# Swapping residues on a minibinder against a VRR-NUC domain

The target was a VRR-NUC domain-containing protein from Bacillota.

Target sequence: MSKIAQEKTFENKIKRYITDQGGWVIKYFANRMTKAGVPDLLACINGVFVAIEVKAQNGKASELQLYNVEQIRKAGGIAIVLYPDQFGEFKQMVDKINGCMRYTFDEQKAFDREVRT

Starting binder: SPEVERLFEAQAREVNEAVAKGLRRGQRAPVANFLRRFQRLLNLPAESEDPDEREFARLQQGYLRDLERAVT

Co-folded model of the target and the binder:
Amino acid sequence: MSKIAQEKTFENKIKRYITDQGGWVIKYFANRMTKAGVPDLLACINGVFVAIEVKAQNGKASELQLYNVEQIRKAGGIAIVLYPDQFGEFKQMVDKINGCMRYTFDEQKAFDREVRT
Amino acid sequence: SPEVERLFEAQAREVNEAVAKGLRRGQRAPVANFLRRFQRLLNLPAESEDPDEREFARLQQGYLRDLERAVT
Repeated sequence: MSKIAQEKTFENKIKRYITDQGGWVIKYFANRMTKAGVPDLLACINGVFVAIEVKAQNGKASELQLYNVEQIRKAGGIAIVLYPDQFGEFKQMVDKINGCMRYTFDEQKAFDREVRT
Repeated sequence: SPEVERLFEAQAREVNEAVAKGLRRGQRAPVANFLRRFQRLLNLPAESEDPDEREFARLQQGYLRDLERAVT
């Protein structure tokens, strides 16, 4: 399965889970005029804005993508870079949000990975 | 610019469809919250040096403000 197809499959899984948990999610449709590096999925879960940069298992987040994730966090949203093997942790994050529990900056950063070799 | 308007209108159609779908599913509050938060995301600092990108952002912000008002 191609990296693009793997990423799309995982994106759909994320969207289904958010919807099943009572959230609302949209794919951000970028074009050449949109702000570069905005995360792929934008959601509202229990009143909390959540942005998700979706990656295939062997994908890499660019410097710009990581920068935009950090800017969203500074503005008071939740933002993560999400790989398929982190889906369990993602579900726990959604559970905390739906339980009205604080999800910290450090917990969000635990999703972020360095550039892979 | 006509190209900026064209690209903006295409994205606006996608957002309209997603909002309409959310409203049909009874998700008015999540949709309204998203629209408020998305406007804040677009107001994050560091404006583009490209005037076309600035025009696009301006159209987006006006549109999202009007759409939030209509949903609430």

All structures and binding effects here are computed estimates that only experiments could confirm.

## 1. Q27M/Q60M

The binder's loop residue Gln27 hydrogen-bonded to the backbone of target Gly23 and rested against Trp24, while Gln60 in helix 3 grazed target Tyr28. With both swapped, the predicted hold was looser, and no reliable pose emerged. Methionine cannot replace that hydrogen bond, but either swap could have been responsible.

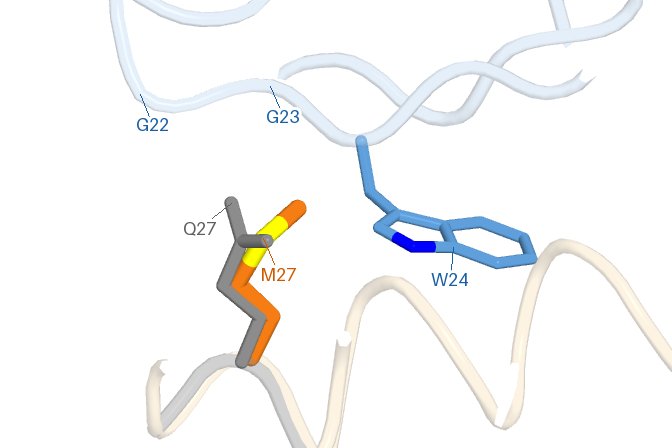
Q27M overlaid on the earlier pose near target Gly23 and Trp24, with the old side chain gray, the new one orange and target residues blue. In every panel, a dashed line is a polar contact in that particular model; the description keeps to bonds found in a majority of the models.

## 2. E9R

Glu9 in binder helix 1 had no lasting contact with the target. Computed binding was about level with the starting design. Arginine found no partner either, which probably explains why reversing the charge mattered so little.

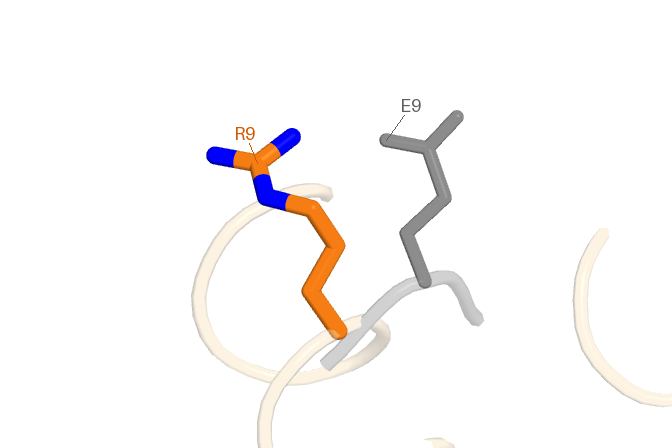
E9R, with no target residue near enough to draw.

## 3. F38I

Phe38 in binder helix 2 lay against target Tyr28 and Leu42. The predicted result was a large gain, making this the best design so far.

Ile38 kept target Leu42 and traded Tyr28 for Phe49. Binder Gln11 gained a hydrogen bond to the target's Lys27 backbone and contacts with Tyr28 and Phe29. Meanwhile, binder Ala18 lost target Ile26, binder Val19 lost target Trp24, and binder Gln27 lost its hydrogen bond. The smaller hydrophobic side chain may have let the helices settle differently against the target's strand.

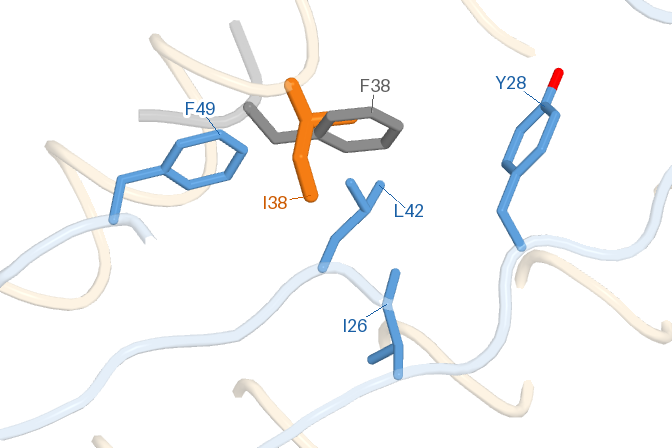
F38I among target Ile26, Tyr28, Leu42 and Phe49.

## 4. E53K

Glu53 in binder helix 3 leaned on target Met33. With lysine, the modelled hold was neither tighter nor looser, so F38I alone was carried forward. Lys53 still met Met33, though binder Gln11 slipped off target Phe29. The contact presumably relied on the side chain's carbon stem more than the sign of its charge.

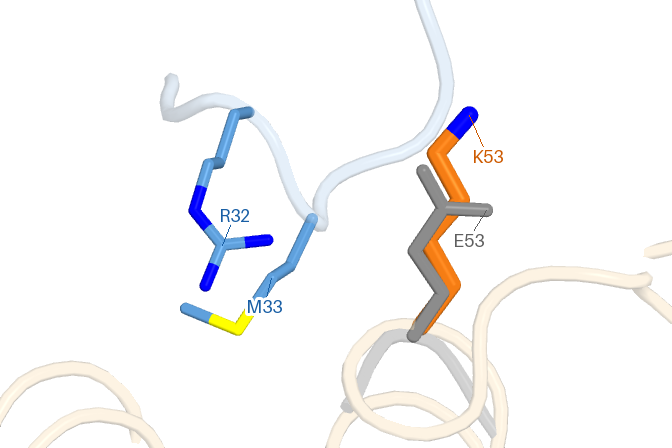
E53K beside target Arg32 and Met33.

## 5. E53F

Here the same binder glutamate next to target Met33 became phenylalanine. Computed binding fell far below the best design so far. Phe53 still touched Met33, but binder Glu14 lost a salt bridge to target Lys15, and binder Gln27 switched from packing against target Trp24 to hydrogen-bonding with it. A rigid ring may have nudged the whole binder.

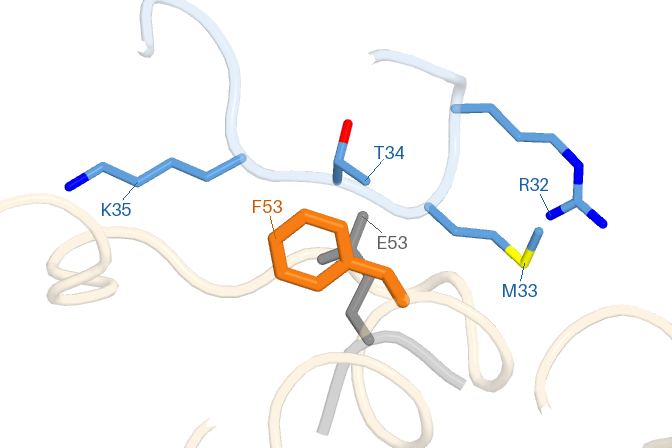
E53F near target Arg32, Met33, Thr34 and Lys35.

## 6. E3M

Glu3, at the start of binder helix 1, formed a salt bridge with target Arg32. The swap brought a loss in predicted binding. Met3 only brushed target Arg32 and Met33, and the binder lost Gln11's contact with target Phe29 and Glu14's bridge to target Lys15. The charge pair probably helped anchor this helix.

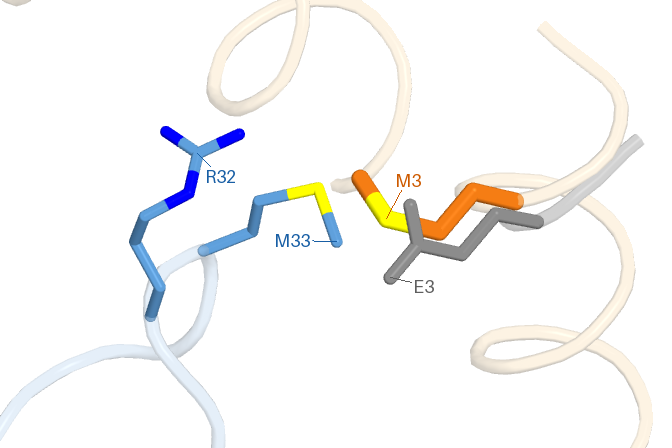
E3M beside target Arg32 and Met33.

## 7. E3K

This swap replaced binder Glu3, the partner of target Arg32, with lysine. The predicted hold was far looser. Lys3 put a positive charge near Arg32, and the binder's Glu14, Arg25 and Gln27 lost contacts with target Lys15, Gly22 and Trp24, respectively. Repulsion would explain why this cost more than neutral methionine.

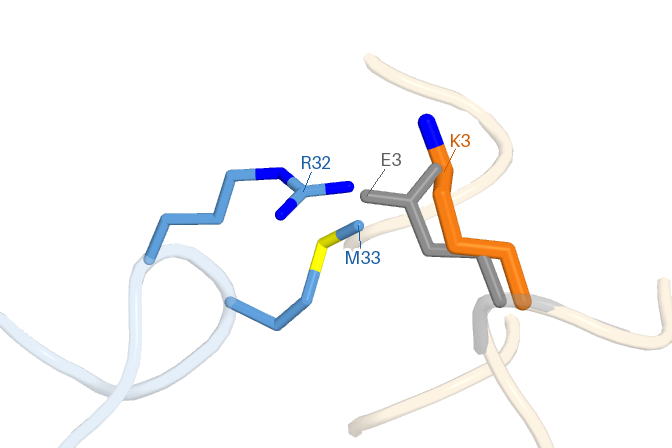
E3K near target Arg32 and Met33, with the old binder overlaid on the new pose.

## 8. L7R

Leu7 in binder helix 1 nestled against target Asn31 and Met33. The computed outcome was strongly negative, with no dependable placement of the binder. Arginine likely suited this spot poorly because it put a charge against methionine, on a loop already carrying Arg32.

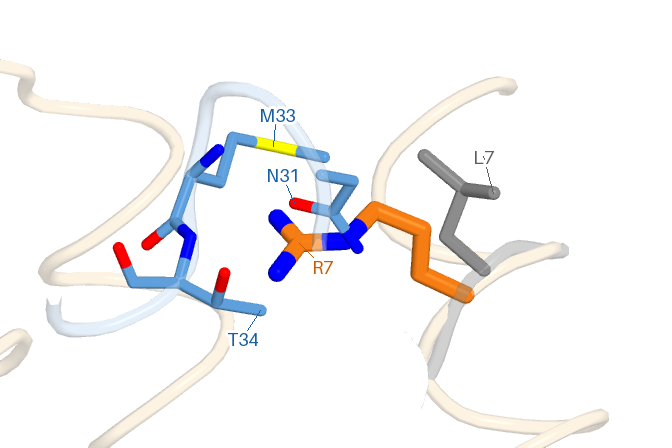
L7R overlaid on the earlier pose near target Asn31, Met33 and Thr34.

## 9. L7Q/L44E

Binder Leu7 touched target Asn31 and Met33, and the binder's loop residue Leu44 lay along target Lys35. The pair gave a predicted loss relative to the best design so far.

Gln7 kept only Met33, while Glu44 hydrogen-bonded to target Tyr67. Binder Ala10, Pro45 and Glu53 picked up contacts, but binder Leu41 lost its backbone hydrogen bond to target Lys35 and its contacts with Val38 and Pro39. Dislodging Leu41 may have outweighed the additions, though neither swap can be singled out.

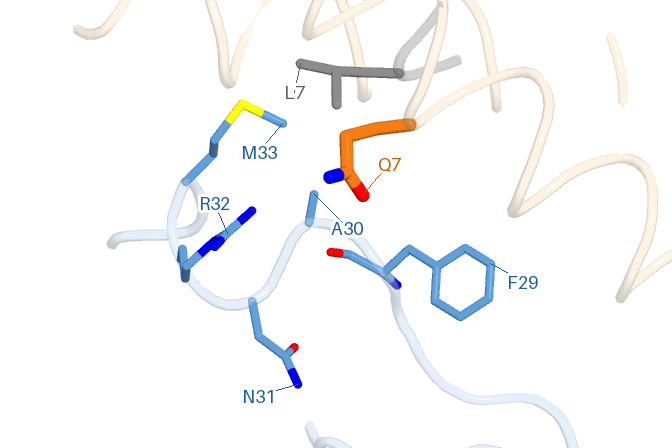
L7Q near target Phe29, Asn31, Arg32 and Met33.

## 10. Q27W/D52W

Binder Gln27 rested on target Trp24, while Asp52 in helix 3 paired with target Arg32 and touched Met33. The modelled hold became much looser, and the pose was uncertain. The loss of an acid beside Arg32 and the bulk of the tryptophans were both plausible causes.

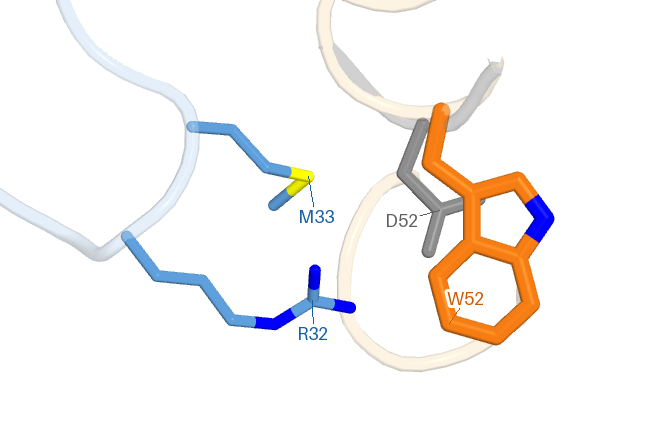
D52W overlaid on the earlier pose beside target Arg32 and Met33.

## 11. R25Q/L44R

Arg25 in binder helix 1 hydrogen-bonded to the backbone of target Gly22, and binder Leu44 contacted target Lys35. Computed binding improved, and both swaps joined F38I in the best design so far.

Gln25 only skimmed target Gly22 and Trp24, but binder Lys21 gained a hydrogen bond to the target's Gly23 backbone. Arg44 stayed against target Lys35 and bonded to the Met33 backbone. Arginine's long stem and hydrogen-bonding tip could serve both roles, but the swaps were never tested apart.

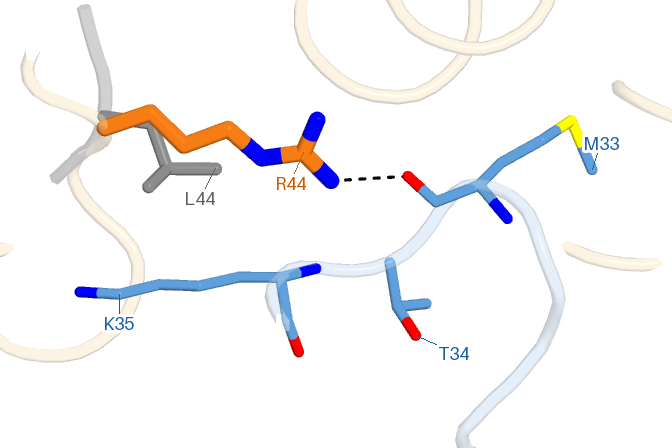
L44R beside target Met33, Thr34 and Lys35.

## 12. I38E

Binder Ile38 sat against target Leu42 and Phe49. Glutamate brought a large predicted loss and left no convincing pose. Burying a charge in this hydrophobic patch probably stripped it of water without offering a partner.

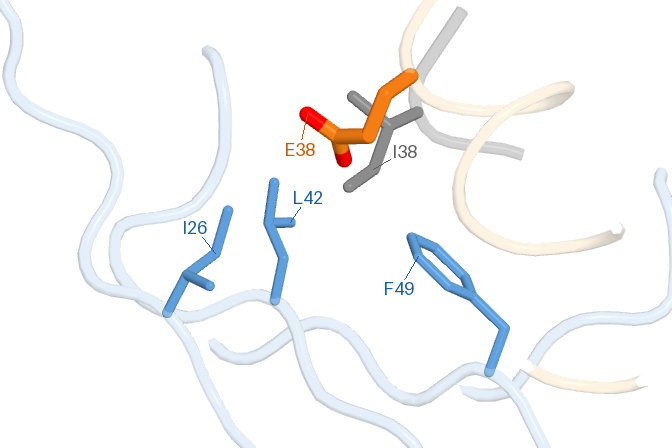
I38E overlaid on the earlier pose near target Ile26, Leu42 and Phe49.

## 13. L41W

Leu41 in binder helix 2 fitted among target Val38, Pro39, Leu42 and Ile72, and its backbone hydrogen-bonded to target Lys35. The predicted hold was far looser, without a trustworthy pose. Tryptophan is also hydrophobic, so its size and shape were the likelier problem.

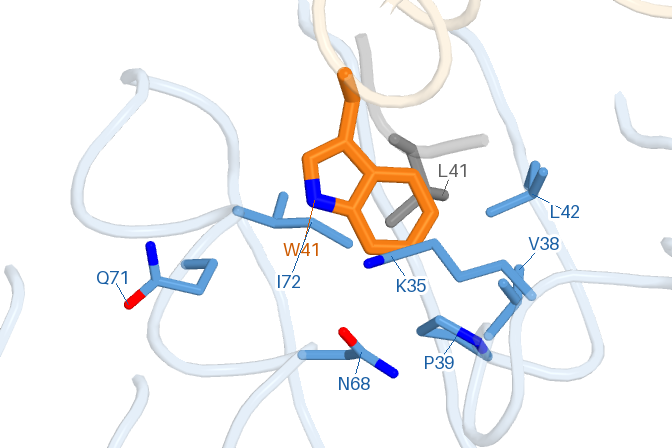
L41W among target Lys35, Val38, Pro39, Leu42 and Ile72.

## 14. Q11L/E53Q

Gln11 in binder helix 1 hydrogen-bonded to the backbone of target Lys27 and Phe29 and touched Tyr28, while binder Glu53 contacted target Met33. The computed effect was strongly negative, and the binder's position was unresolved. Leucine cannot make glutamine's hydrogen bonds, a likely cost, though E53Q may have contributed.

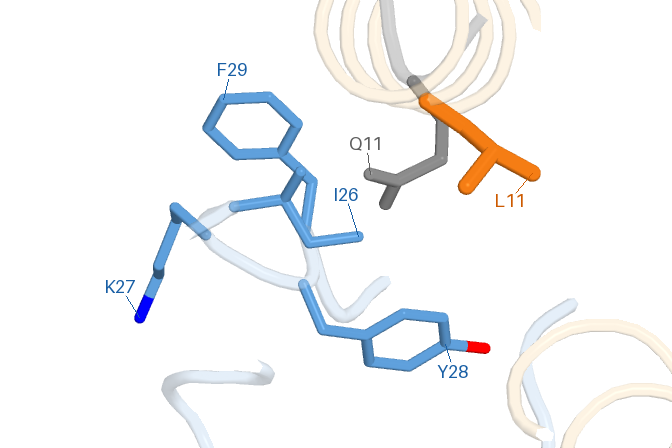
Q11L overlaid on the earlier pose along target Ile26, Lys27, Tyr28 and Phe29.

## 15. V15P/L42R

Val15 in binder helix 1 had marginal contact with target Ile26, and the binder's Leu42 in helix 2 lay against target Tyr28 and Val38. Predicted binding dropped sharply, with no credible pose. Proline could have kinked the helix, and arginine brought charge to a hydrophobic contact. Either might have sufficed.

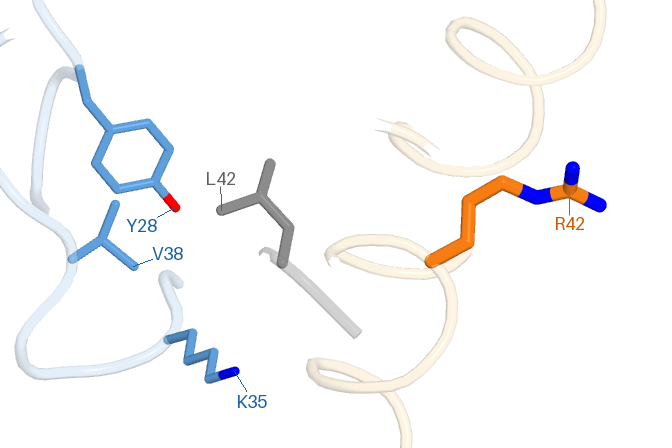
L42R overlaid on the earlier pose near target Tyr28, Lys35 and Val38.

## 16. Q11D/R37H

Binder Gln11 bonded to the backbone of target Lys27 and Phe29. Arg37 in binder helix 2 lay on target Phe49 and bonded to the Ala75 backbone. The modelled hold was much looser, and no pose was reliable. Aspartate is shorter than glutamine and lacks its hydrogen-bond donor, while histidine may not have reached Ala75. Their effects could not be separated.

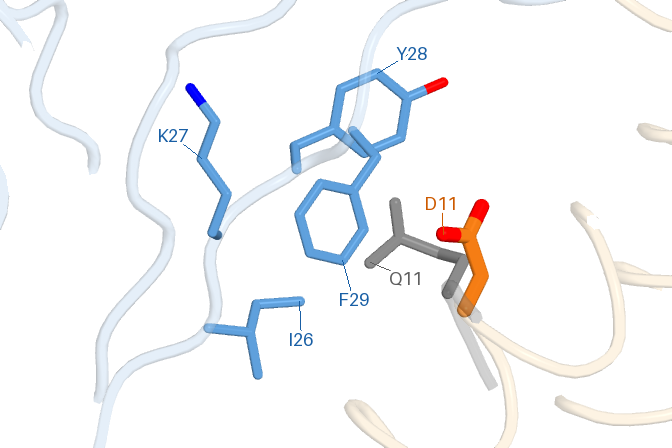
Q11D overlaid on the earlier pose along target Ile26, Lys27, Tyr28 and Phe29.

## 17. R37Q

This variant changed only binder Arg37, which contacted target Phe49 and the Ala75 backbone. Computed binding was essentially flat, and the swap was not kept. Glutamine preserved both interactions, suggesting that reach and a hydrogen-bond donor mattered more than charge.

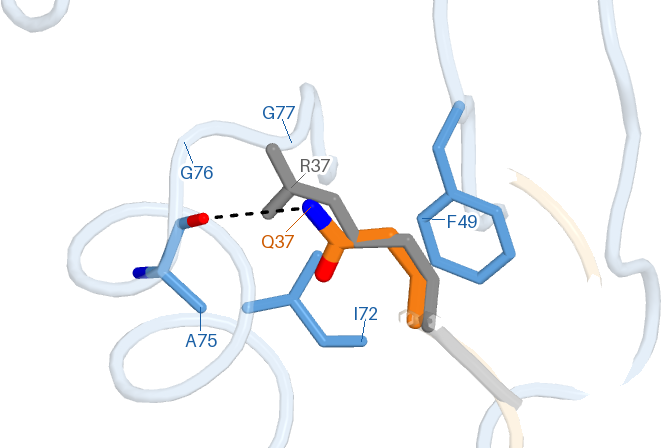
R37Q near target Phe49, Ile72, Ala75 and Gly76.

## 18. E53D

Binder Glu53, against target Met33, was shortened by one carbon. The result was a large predicted loss. Asp53 still touched Met33, so the contacts did not explain the drop. Aspartate's shorter stem or weaker preference for helices may have mattered.

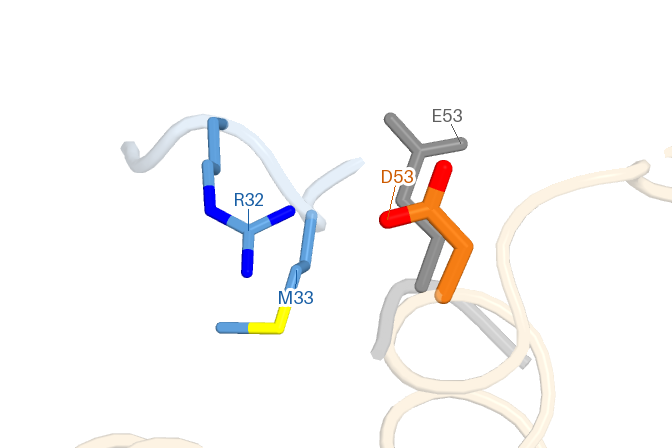
E53D beside target Arg32 and Met33.

## 19. R37Q/E53L

Binder Arg37 contacted target Phe49 and Ala75, and binder Glu53 met target Met33. The predicted hold was looser than that of the best design so far.

Both new side chains kept those contacts. At target Trp24, binder Lys21 gained a contact and binder Gln27 traded packing for a hydrogen bond. Since R37Q alone was neutral, E53L was the likelier cause, perhaps because branched leucine fitted less well than a long, flexible side chain.

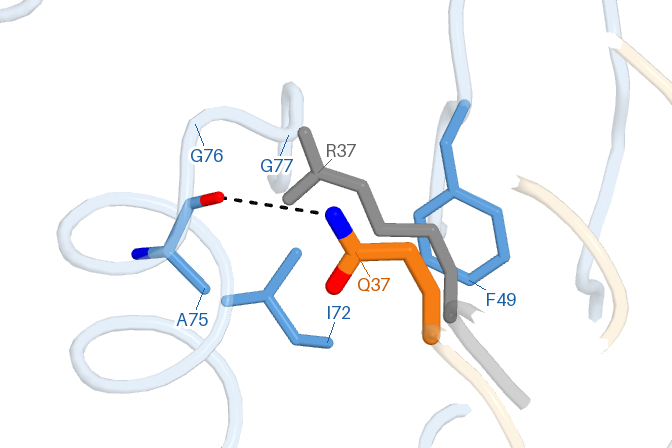
R37Q near target Phe49, Ile72, Ala75 and Gly76.

## The final design and what the target wants

The overall best was variant 11, F38I/R25Q/L44R, which had a confidently modelled interface and was predicted to bind far better than the start.

Final binder: SPEVERLFEAQAREVNEAVAKGLRQGQRAPVANFLRRIQRLLNRPAESEDPDEREFARLQQGYLRDLERAVT

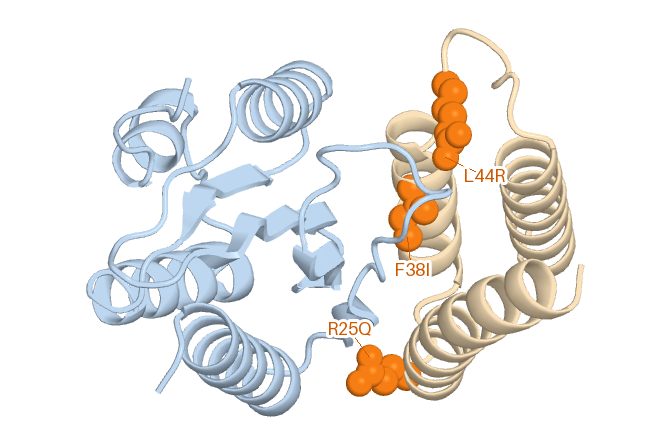
The final complex, with the target pale blue, the binder pale orange and the changed side chains as orange spheres.

The predictions favor fitted hydrophobic side chains on binder helix 2. Phe34, Ile38, Leu41 and Leu42 together covered the target's surface around Trp24, Ile26, Val38, Leu42, Phe49 and Ile72. Isoleucine did better than phenylalanine or glutamate at binder position 38, and tryptophan fared badly at 41.

Around target Arg32 and Met33, they favor an acid at binder position 3, leucine at 7 and probably the acid at 52. Binder position 53 did best with long, flexible glutamate or lysine, and poorly with aspartate or phenylalanine.

The target's exposed backbone appears to want hydrogen-bonding partners: glutamine at binder position 11, arginine or glutamine at 37, and possibly arginine at 44, although the evidence for 11 and 44 came from paired swaps. The main things the predictions advise against are charge in the hydrophobic patch, oversized rings at close contacts, and a positive residue at binder position 3 or 7, near target Arg32.